Scientist: The target is a bacterial cytoplasmic protein: MPTQPLDPLTAREHTSRHRDALEASALCGCFYCLTTFPPTEIQEWWDDETTAVCPHCGVDAIIGDSVVALTPEFLKAMQAYWFQD

The starting binder is a nanobody: QVQLVESGGGLVQPGRSLRLSCAASGYSISHAQHAWYRQAPGKQRELVASIGFGDSTRYADSVKGRFTISRDNGKNTVYLQMNSLKPEDTAVYYCNVRSKNYWGQGTQVTVSS

Modelled complex:
């Protein structure tokens, strides 16, 4: 697993059309509501079934640990960068 | 103040197209989730289309292939392109921003011969 978090702008490329990466992950995280869950909890897919929607809050803000070190600090940094107005 | 204003509705014949606009003010649309809903008389409001954080989209089965949700960040506006309109598309159409929980006033679309 990666040990260094990506910067939030670069990490965005892994937040859509990412089904293969999510299914290869042990854990996924939502950077809108800051929950983590296995990819098997994902129930809704957008973009012709390729982009996950968070099973807890419904936002398309999911990233999997196959591509990033999925730490609470990383998720909070993503949340602040993308959703704090 | 967050404000959403829908426009572009009207009376059209079946098979024609309309483009609805949702002009947003008081926030940037580029980092928010938006949706179009519709409500016909005597029916519950239903989701028509959503556009998400990364421009991900979802459509109701009844409109898939005919309607397209999009946005123009430069104009701070969300659109619904409605092609091949049918009488069952007749409804008031509302736009919504999820993260702010605001709704527009609605725009009437009527599809009739």
């Amino acid at each position: 697993m990666p040990t260094q978090p990506l910067d939030p702008l670069t990490a965005r490329e892994h937040t859509s059309r990412h089904r293969d990466a999510l299914e290869a992950s042990a854990l996924c995280g939502c950077f809108y509501c800051l929950t983590t869950f296995p990819p098997t909890e994902i129930q809704e897919w957008w973009d012709d079934e390729t982009t996950a929607v968070c099973p807890h809050c419904g936002v398309d803000a999911i990233i999997g640990d196959s591509v990033v070190a999925l730490t609470p600090e990383f998720l909070k940094a993503m949340q602040a960068y993308w959703f704090q107005d | 103040q967050v404000q959403l204003v829908e426009s572009g509705g009207g009376l059209v014949q079946p098979g024609r197209s309309l483009r609805l606009s949702c002009a947003a003010s008081g926030y940037s649309i580029s980092h928010a989730q938006h949706a179009w809903y519709r409500q016909a008389p005597g029916k519950q409001r239903e989701l028509v289309a959503s556009i998400g954080f990364g421009d991900s989209t979802r459509y109701a089965d009844s409109v898939k292939g005919r309607f397209t949700i999009s946005r123009d960040n430069g104009k701070n506006t969300v659109y619904l392109q409605m092609n091949s309109l049918k009488p069952e598309d007749t409804a008031v159409y509302y736009c919504n921003v999820r993260s702010k929980n605001y709704w527009g006033q609605g725009t009437q679309v009527t599809v009739s011969s």

How does it sit on the target?

Colleague: The structures and outcomes here are all computed, not measured. Numbering runs sequentially along each chain, without an antibody scheme.

CDR2 supplies most of the interface. Its Phe53 nestles among target Arg12, Phe31, Trp82 and Phe83. Target Asp60 takes hydrogen bonds from the backbone of binder Phe53 and Gly54 and from the side chains of binder Gln33 and Ser56. Binder Ser50, Ser56 and Arg58 lie against target Trp46, while binder Thr57 pairs its backbone with that of target Asp47. In CDR1, His31 rests on target Trp82. In CDR3, Arg98 hydrogen-bonds to the backbone of target Gly58, and Lys100 forms a salt bridge with target Asp85.

Scientist: With that design as our reference, would Ser56Val compromise the binder's hold?

Colleague: Yes, severely, according to the prediction. Binder Ser56 fits against target Trp46 and Thr51 and hydrogen-bonds to target Asp60. Valine is branched and has no hydroxyl, so it may spoil both the fit and the bond, though the mutant has no reliable pose to confirm this.

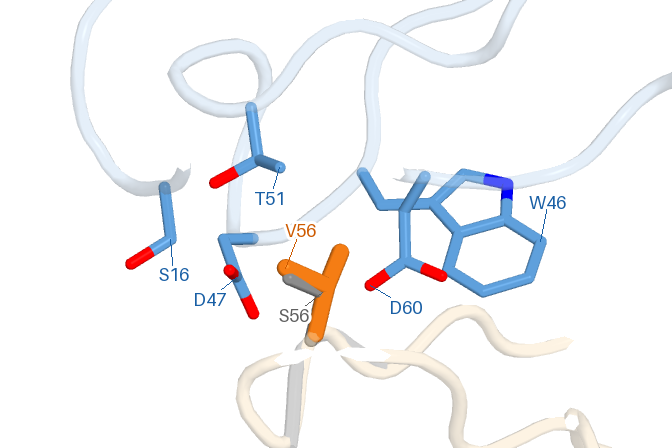
Ser56Val overlaid on the reference pose near target Trp46, Thr51 and Asp60, with the old side chain gray, the new one orange and target residues blue. These views use one predicted model apiece and draw its polar contacts as dashes; the text goes by what most predictions agree on, which may be fewer bonds.

Scientist: Would Gly54Ser be considered an affinity-maturing mutation?

Colleague: Yes, it matures predicted affinity and becomes the reference. Glycine offers target Asp60 only a backbone hydrogen bond. Serine keeps that and adds one from its hydroxyl, which probably satisfies the carboxylate more fully at little cost in space.

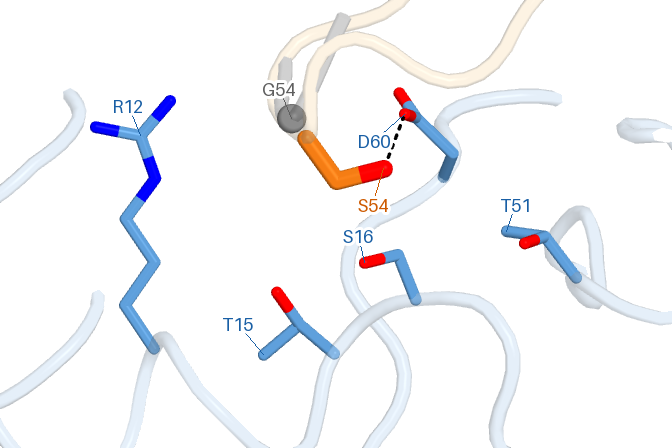
Gly54Ser with target Arg12, Thr15 and Asp60.

Scientist: How would you describe the impact of Gln33Arg/Phe53Met on binding?

Colleague: Strongly negative, the predictions say. In the reference, binder Gln33 touches target Trp46 and hydrogen-bonds to target Asp60 and the Gly58 backbone, while binder Phe53 occupies the aromatic pocket. Arginine may be too long, and methionine lacks the flat ring. No dependable pose emerges, and neither mutation can be blamed alone.

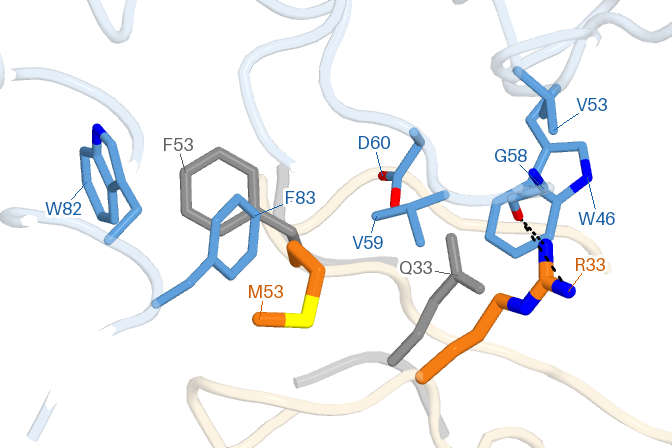
Gln33Arg/Phe53Met with target Trp46, Gly58, Asp60, Trp82 and Phe83.

Scientist: Does Ser56Thr outperform the reference?

Colleague: No, it is predicted to underperform badly, and its placement is uncertain. Threonine retains a hydroxyl that could serve target Asp60, so that group alone seems insufficient. I suspect the extra methyl crowds the space by target Trp46 and Thr51.

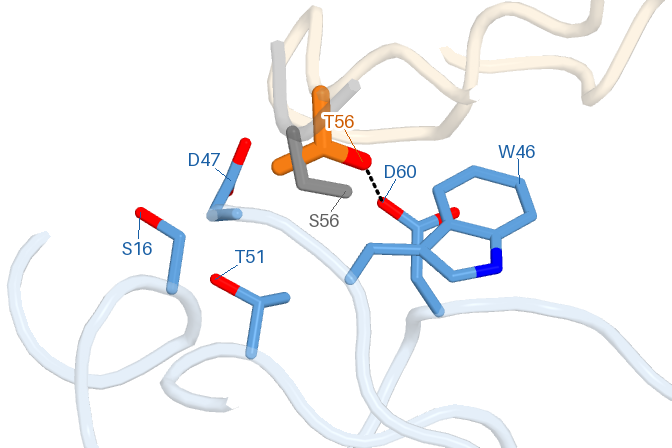
Ser56Thr with target Trp46, Thr51 and Asp60.

Scientist: Is Ser54Arg a gain, a loss or neutral for binding?

Colleague: A large predicted loss, with no trustworthy pose. A positive charge might seem to suit target Asp60, but serine already bonds to it at short range through both backbone and hydroxyl. Arginine's long side chain probably cannot reproduce that geometry.

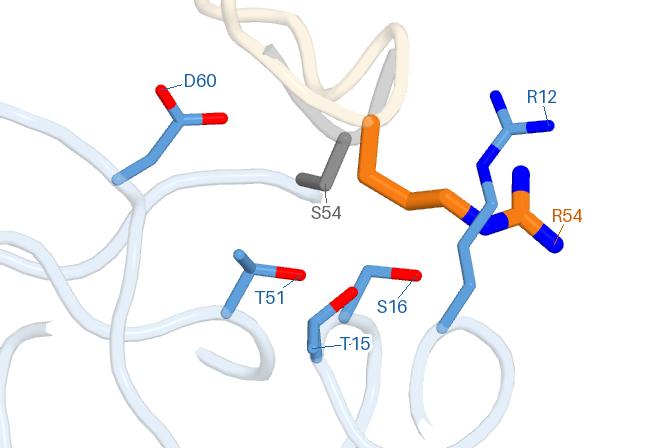
Ser54Arg with target Arg12, Thr15 and Asp60.

Scientist: Would Phe53Asn/Ser56Lys loosen the binder's grip?

Colleague: Yes, the modelled grip is far weaker, and the binder finds no convincing position. Asparagine would leave much of the pocket at target Phe31, Trp82 and Phe83 empty, while lysine puts a long chain where serine fits beside target Asp60. Either could be responsible.

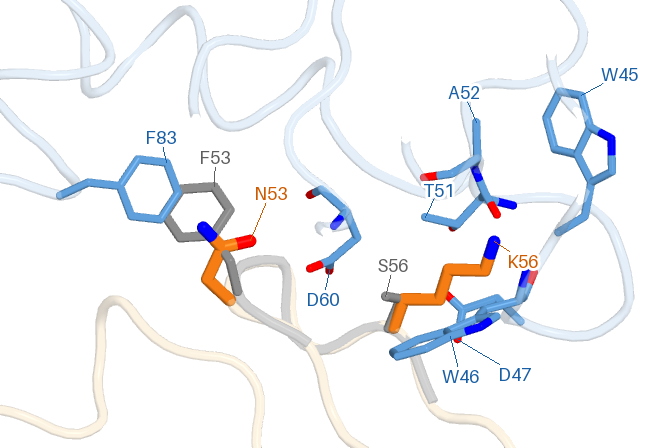
Phe53Asn/Ser56Lys overlaid on the reference pose, with target Trp46, Thr51, Asp60 and Phe83.

Scientist: Does Gly52His/Phe53His mature affinity?

Colleague: No, it sharply erodes predicted affinity. Binder Gly52 only grazes target Trp46 and Asp60, but there may be no room for a side chain there. Histidine at 53 is also smaller and more polar than phenylalanine. With paired mutations and no reliable structure, both explanations are tentative.

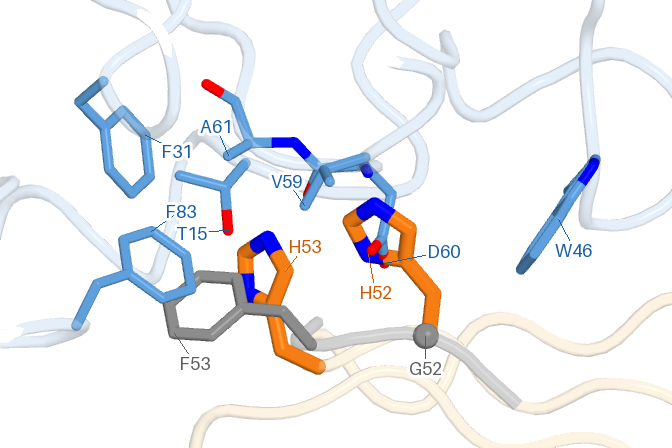
Gly52His/Phe53His overlaid on the reference pose, with target Phe31, Trp46, Asp60 and Phe83.

Scientist: What impact does Arg98Phe have?

Colleague: Negligible, by the computed result, so the reference stays. In this reference, CDR3's Arg98 merely brushes target Trp46. Phenylalanine settles against target Val59, but binder Gln33 loses its hydrogen bond to target Asp60. The two effects may cancel.

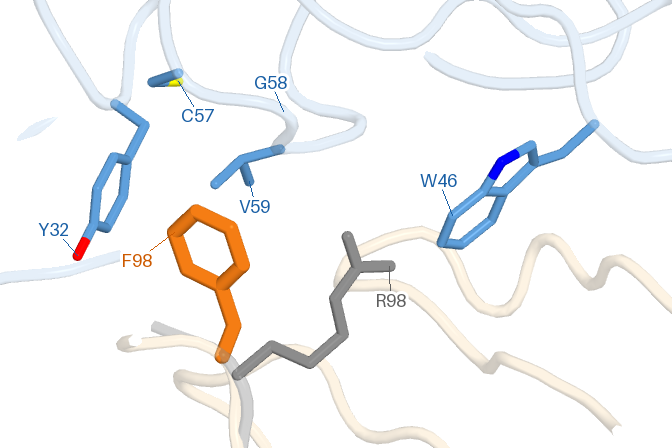
Arg98Phe with target Trp46, Gly58 and Val59.

Scientist: Does Gln33Pro bind better than the reference?

Colleague: No, it is expected to bind far worse. Proline touches target Val59 but cannot donate glutamine's hydrogen bonds to target Gly58 and Asp60. Binder Ser56 also leaves target Thr51, and binder Thr57 loses its backbone bonds to target Asp47. This CDR1 position seems to help seat CDR2.

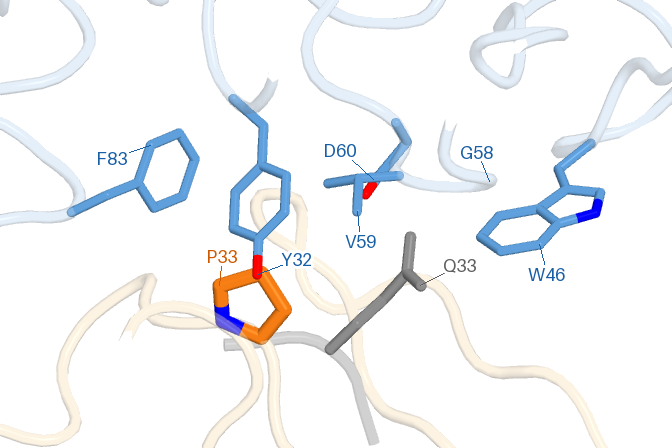
Gln33Pro with target Trp46, Gly58, Val59 and Asp60.

Scientist: How would you label Asp55Asn: gain, loss or neutral?

Colleague: Neutral in the prediction, and it is not kept. This CDR2 aspartate only skims target Arg12, Asp47 and Asp60, and asparagine skims just the last. Binder Phe53 picks up contact with target Ala61, but neither that nor removing the charge brings an evident benefit.

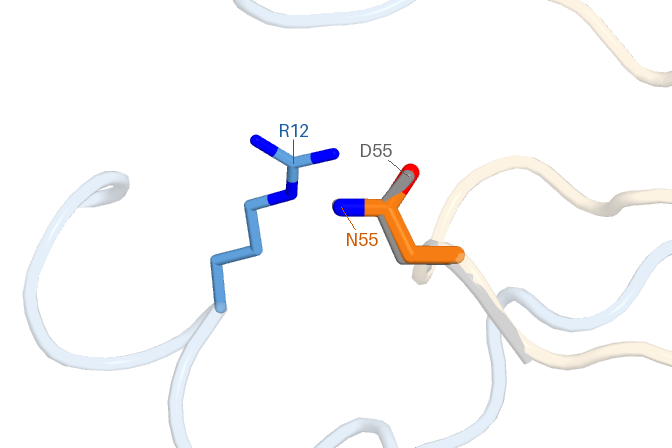
Asp55Asn with target Arg12.

Scientist: Would Lys100Arg compromise the hold?

Colleague: Unlikely; the predicted hold stays about the same, and lysine remains. In the reference, this CDR3 lysine hardly reaches target Asp85, and arginine finds no lasting partner. Exchanging positive side chains at the fringe probably matters little.

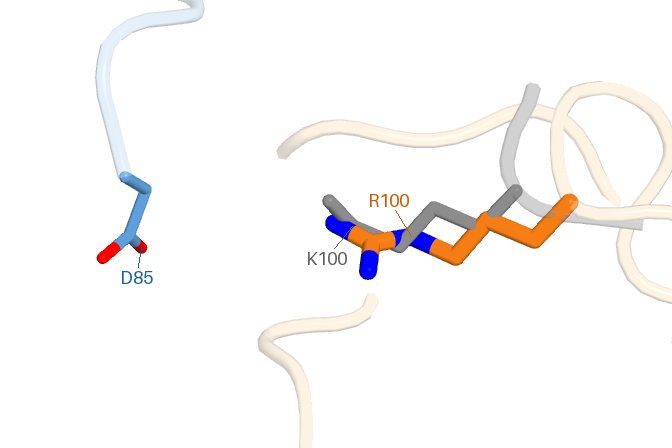
Lys100Arg with target Asp85.

Scientist: Would Arg98Tyr/Ser99Asn count as affinity-maturing?

Colleague: Yes, computed affinity improves, making this the reference. Where arginine had little contact, binder Tyr98 lies on target Val59 and hydrogen-bonds to the backbone of target Cys57. Binder Asn99 largely gives up serine's contact with target Tyr32. Elsewhere, binder Phe53 reaches target Ala61 and binder Asp55 forms a salt bridge with target Arg12, while binder Gln33 loses its bond to target Asp60. Since phenylalanine at 98 is neutral, the tyrosine hydroxyl is a plausible contributor, but its effect cannot be separated from that of Ser99Asn.

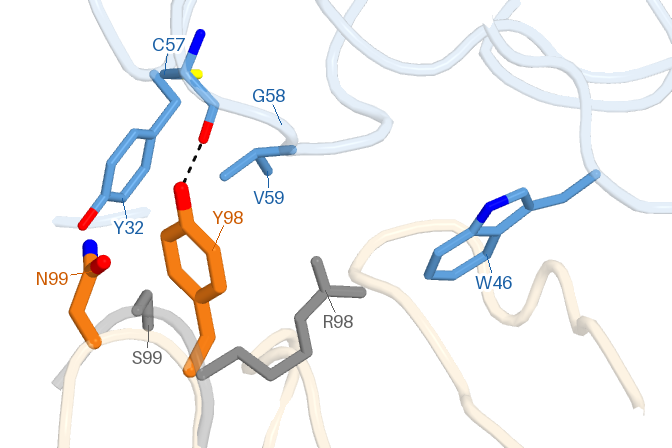
Arg98Tyr/Ser99Asn with target Tyr32, Cys57 and Val59.

Scientist: How does Ile51Tyr affect binding?

Colleague: Positively, as modelled, and it becomes the reference. Both side chains at this CDR2 position scarcely meet target Trp46, so direct contacts don't explain the gain. Binder His31 acquires a hydrogen bond to the backbone of target Trp82, which may reflect a subtle shift in the loops.

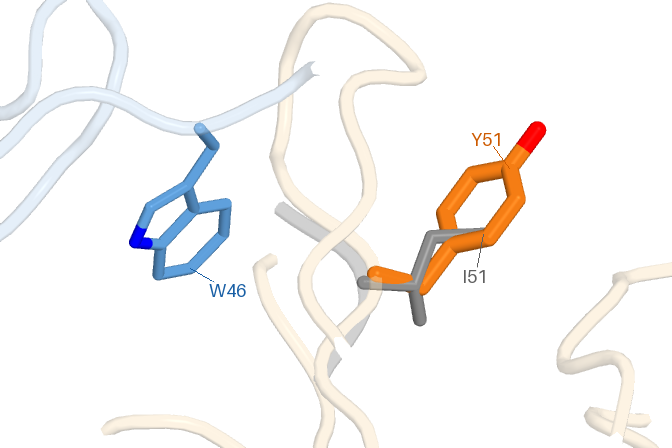
Ile51Tyr with target Trp46.

Scientist: Does Ser54His outperform that reference?

Colleague: No, its predicted binding falls far short. Histidine hydrogen-bonds to target Thr15 and touches target Ser16, but surrenders serine's bonds to target Asp60. Binder Phe53 also loses target Arg12, and binder Ser56 loses target Trp46. Binder Gln33 regains target Asp60 and binder Tyr98 meets target Gly58, yet these additions apparently cannot make up for disturbing the center of CDR2.

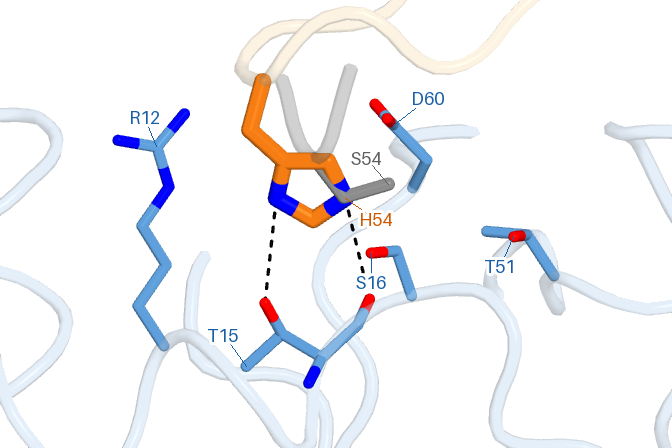
Ser54His with target Arg12, Thr15, Ser16 and Asp60.

Scientist: Gain, loss or neutral for Ser50Phe?

Colleague: A heavy computed loss. Phenylalanine contacts target Trp46, as serine does, but binder Gln33 loses target Trp46 and Gly58, and the backbone pairing of binder Thr57 with target Asp47 breaks. The ring probably wedges the surfaces apart, and a new hydrogen bond from binder Asn99 to target Tyr32 does not compensate.

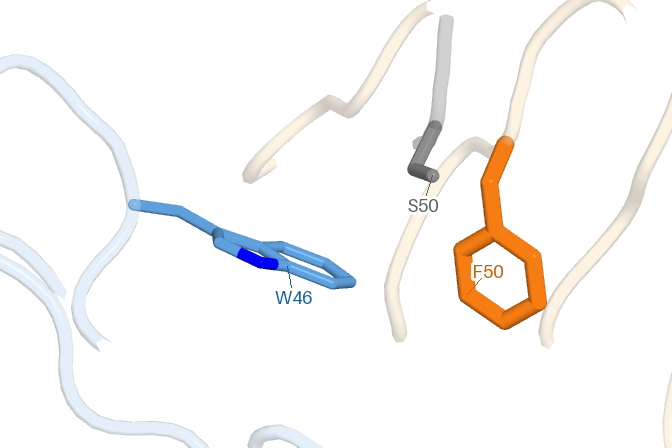
Ser50Phe with target Trp46.

Scientist: Is Ser56Glu likely to weaken the hold?

Colleague: Yes, the expected hold is much weaker, with no credible pose. Glutamate replaces a small hydrogen-bond donor with a longer, negative side chain near target Asp60 and Asp47. Repulsion may add to the crowding suspected for valine and threonine.

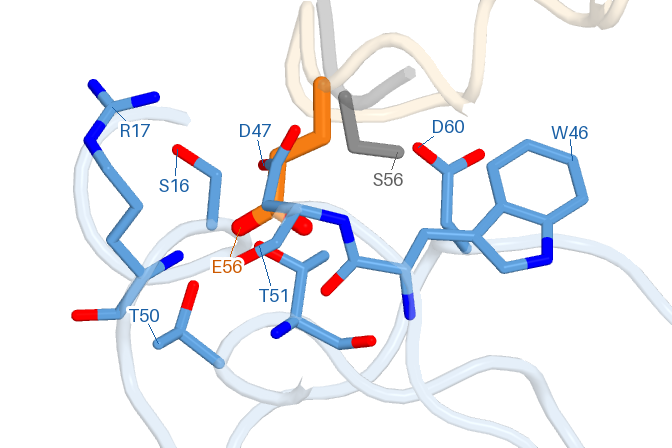
Ser56Glu overlaid on the reference pose, with target Trp46, Asp47, Thr51 and Asp60.

Scientist: Would Ser50Trp/Ser56Val mature affinity?

Colleague: No, modelled affinity drops steeply. Both new side chains touch target Trp46, and valine also meets target Asp47 and Thr51, but position 56 no longer bonds to target Asp60. Binder Gln33 and Thr57 lose the same contacts as with Ser50Phe. Valine is already harmful alone, and bulk at 50 probably contributes too.

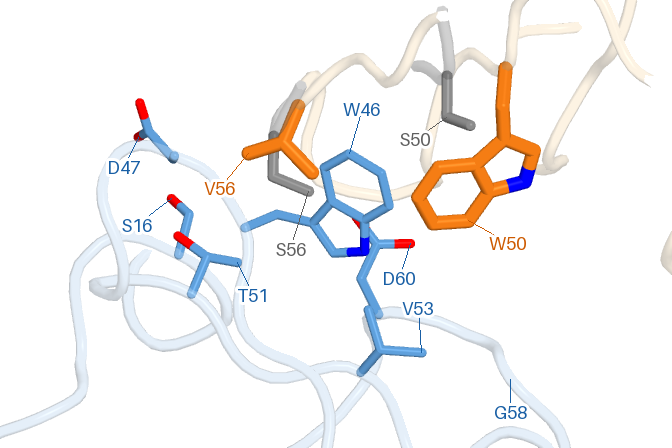
Ser50Trp/Ser56Val with target Trp46, Asp47, Thr51 and Asp60.

Scientist: How would you describe the effect of Thr57Val?

Colleague: Negligible for predicted binding, so threonine stays. This CDR2 residue holds target Asp47 through its backbone, and the similarly shaped valine preserves those bonds. The hydroxyl appears dispensable here.

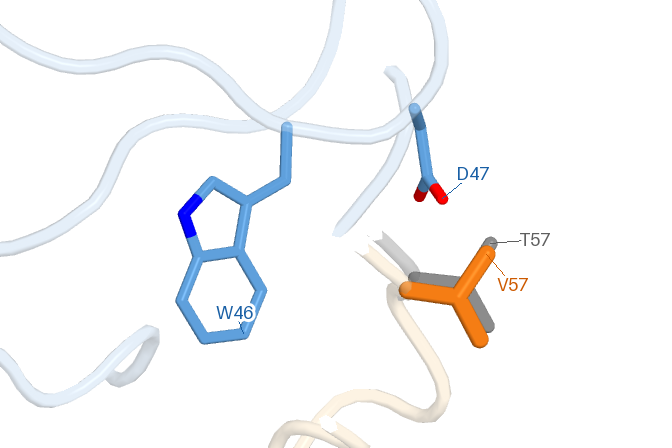
Thr57Val with target Trp46 and Asp47.

Scientist: Does Gly52Tyr/Ser54Gly outperform the reference?

Colleague: No, it is predicted to do far worse and cannot be placed reliably. Glycine at 54 removes the hydroxyl that bonds to target Asp60. The starting design docks with that glycine, however, so I suspect the bulky tyrosine at 52, beside target Trp46 and Asp60, also does harm. No mutant tests it alone.

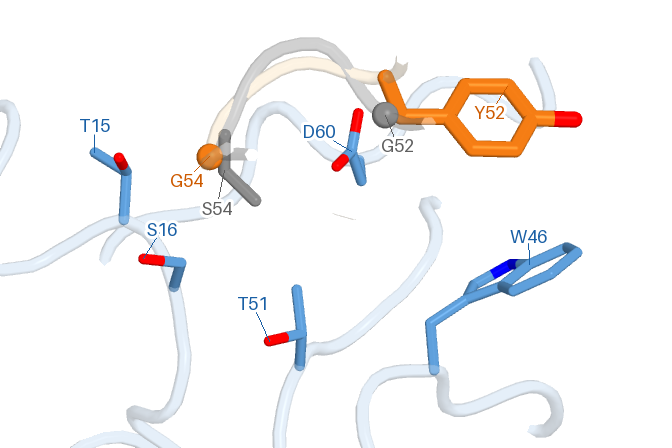
Gly52Tyr/Ser54Gly with target Thr15, Trp46 and Asp60.

Scientist: Which design comes out best overall?

Colleague: The one carrying Ile51Tyr/Gly54Ser/Arg98Tyr/Ser99Asn. Its predicted binding is far better than that of the start, and its interface is modelled with confidence.

Its sequence is: QVQLVESGGGLVQPGRSLRLSCAASGYSISHAQHAWYRQAPGKQRELVASYGFSDSTRYADSVKGRFTISRDNGKNTVYLQMNSLKPEDTAVYYCNVYNKNYWGQGTQVTVSS

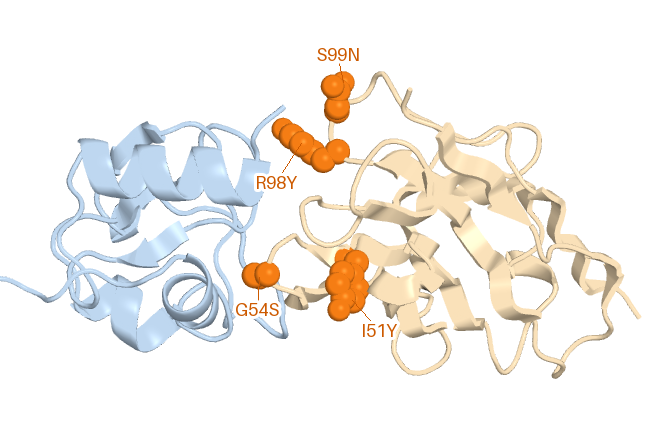
The whole final complex, with the target pale blue, the binder pale orange and the side chains that differ from the start as orange spheres.

Scientist: What does this target want from a binder?

Colleague: The predictions favor a closely fitting CDR2 that surrounds target Asp60 with hydrogen bonds, using its backbone and small serines at binder positions 54 and 56. They favor keeping binder Phe53 among target Arg12, Phe31, Trp82 and Phe83, with glycine before it at 52, although both positions are only changed in double mutants. Against target Trp46, they prefer a small residue at binder position 50 and glutamine at 33, which also bonds to the backbone of target Gly58. Binder position 57 contributes its backbone and accepts either threonine or valine.

Around that core, they favor binder Tyr98, accompanied by Asn99, reaching target Cys57 and Val59, and binder Tyr51, whose benefit seems indirect. Conservative swaps at binder positions 55 and 100 make little difference.

They disfavor bulk at binder positions 50 and 54, and probably 52, along with branching or charge at 56 and proline at 33. A larger side chain can add contacts of its own and still lower predicted affinity when the existing hydrogen bonds to target Asp60 or Asp47 are lost.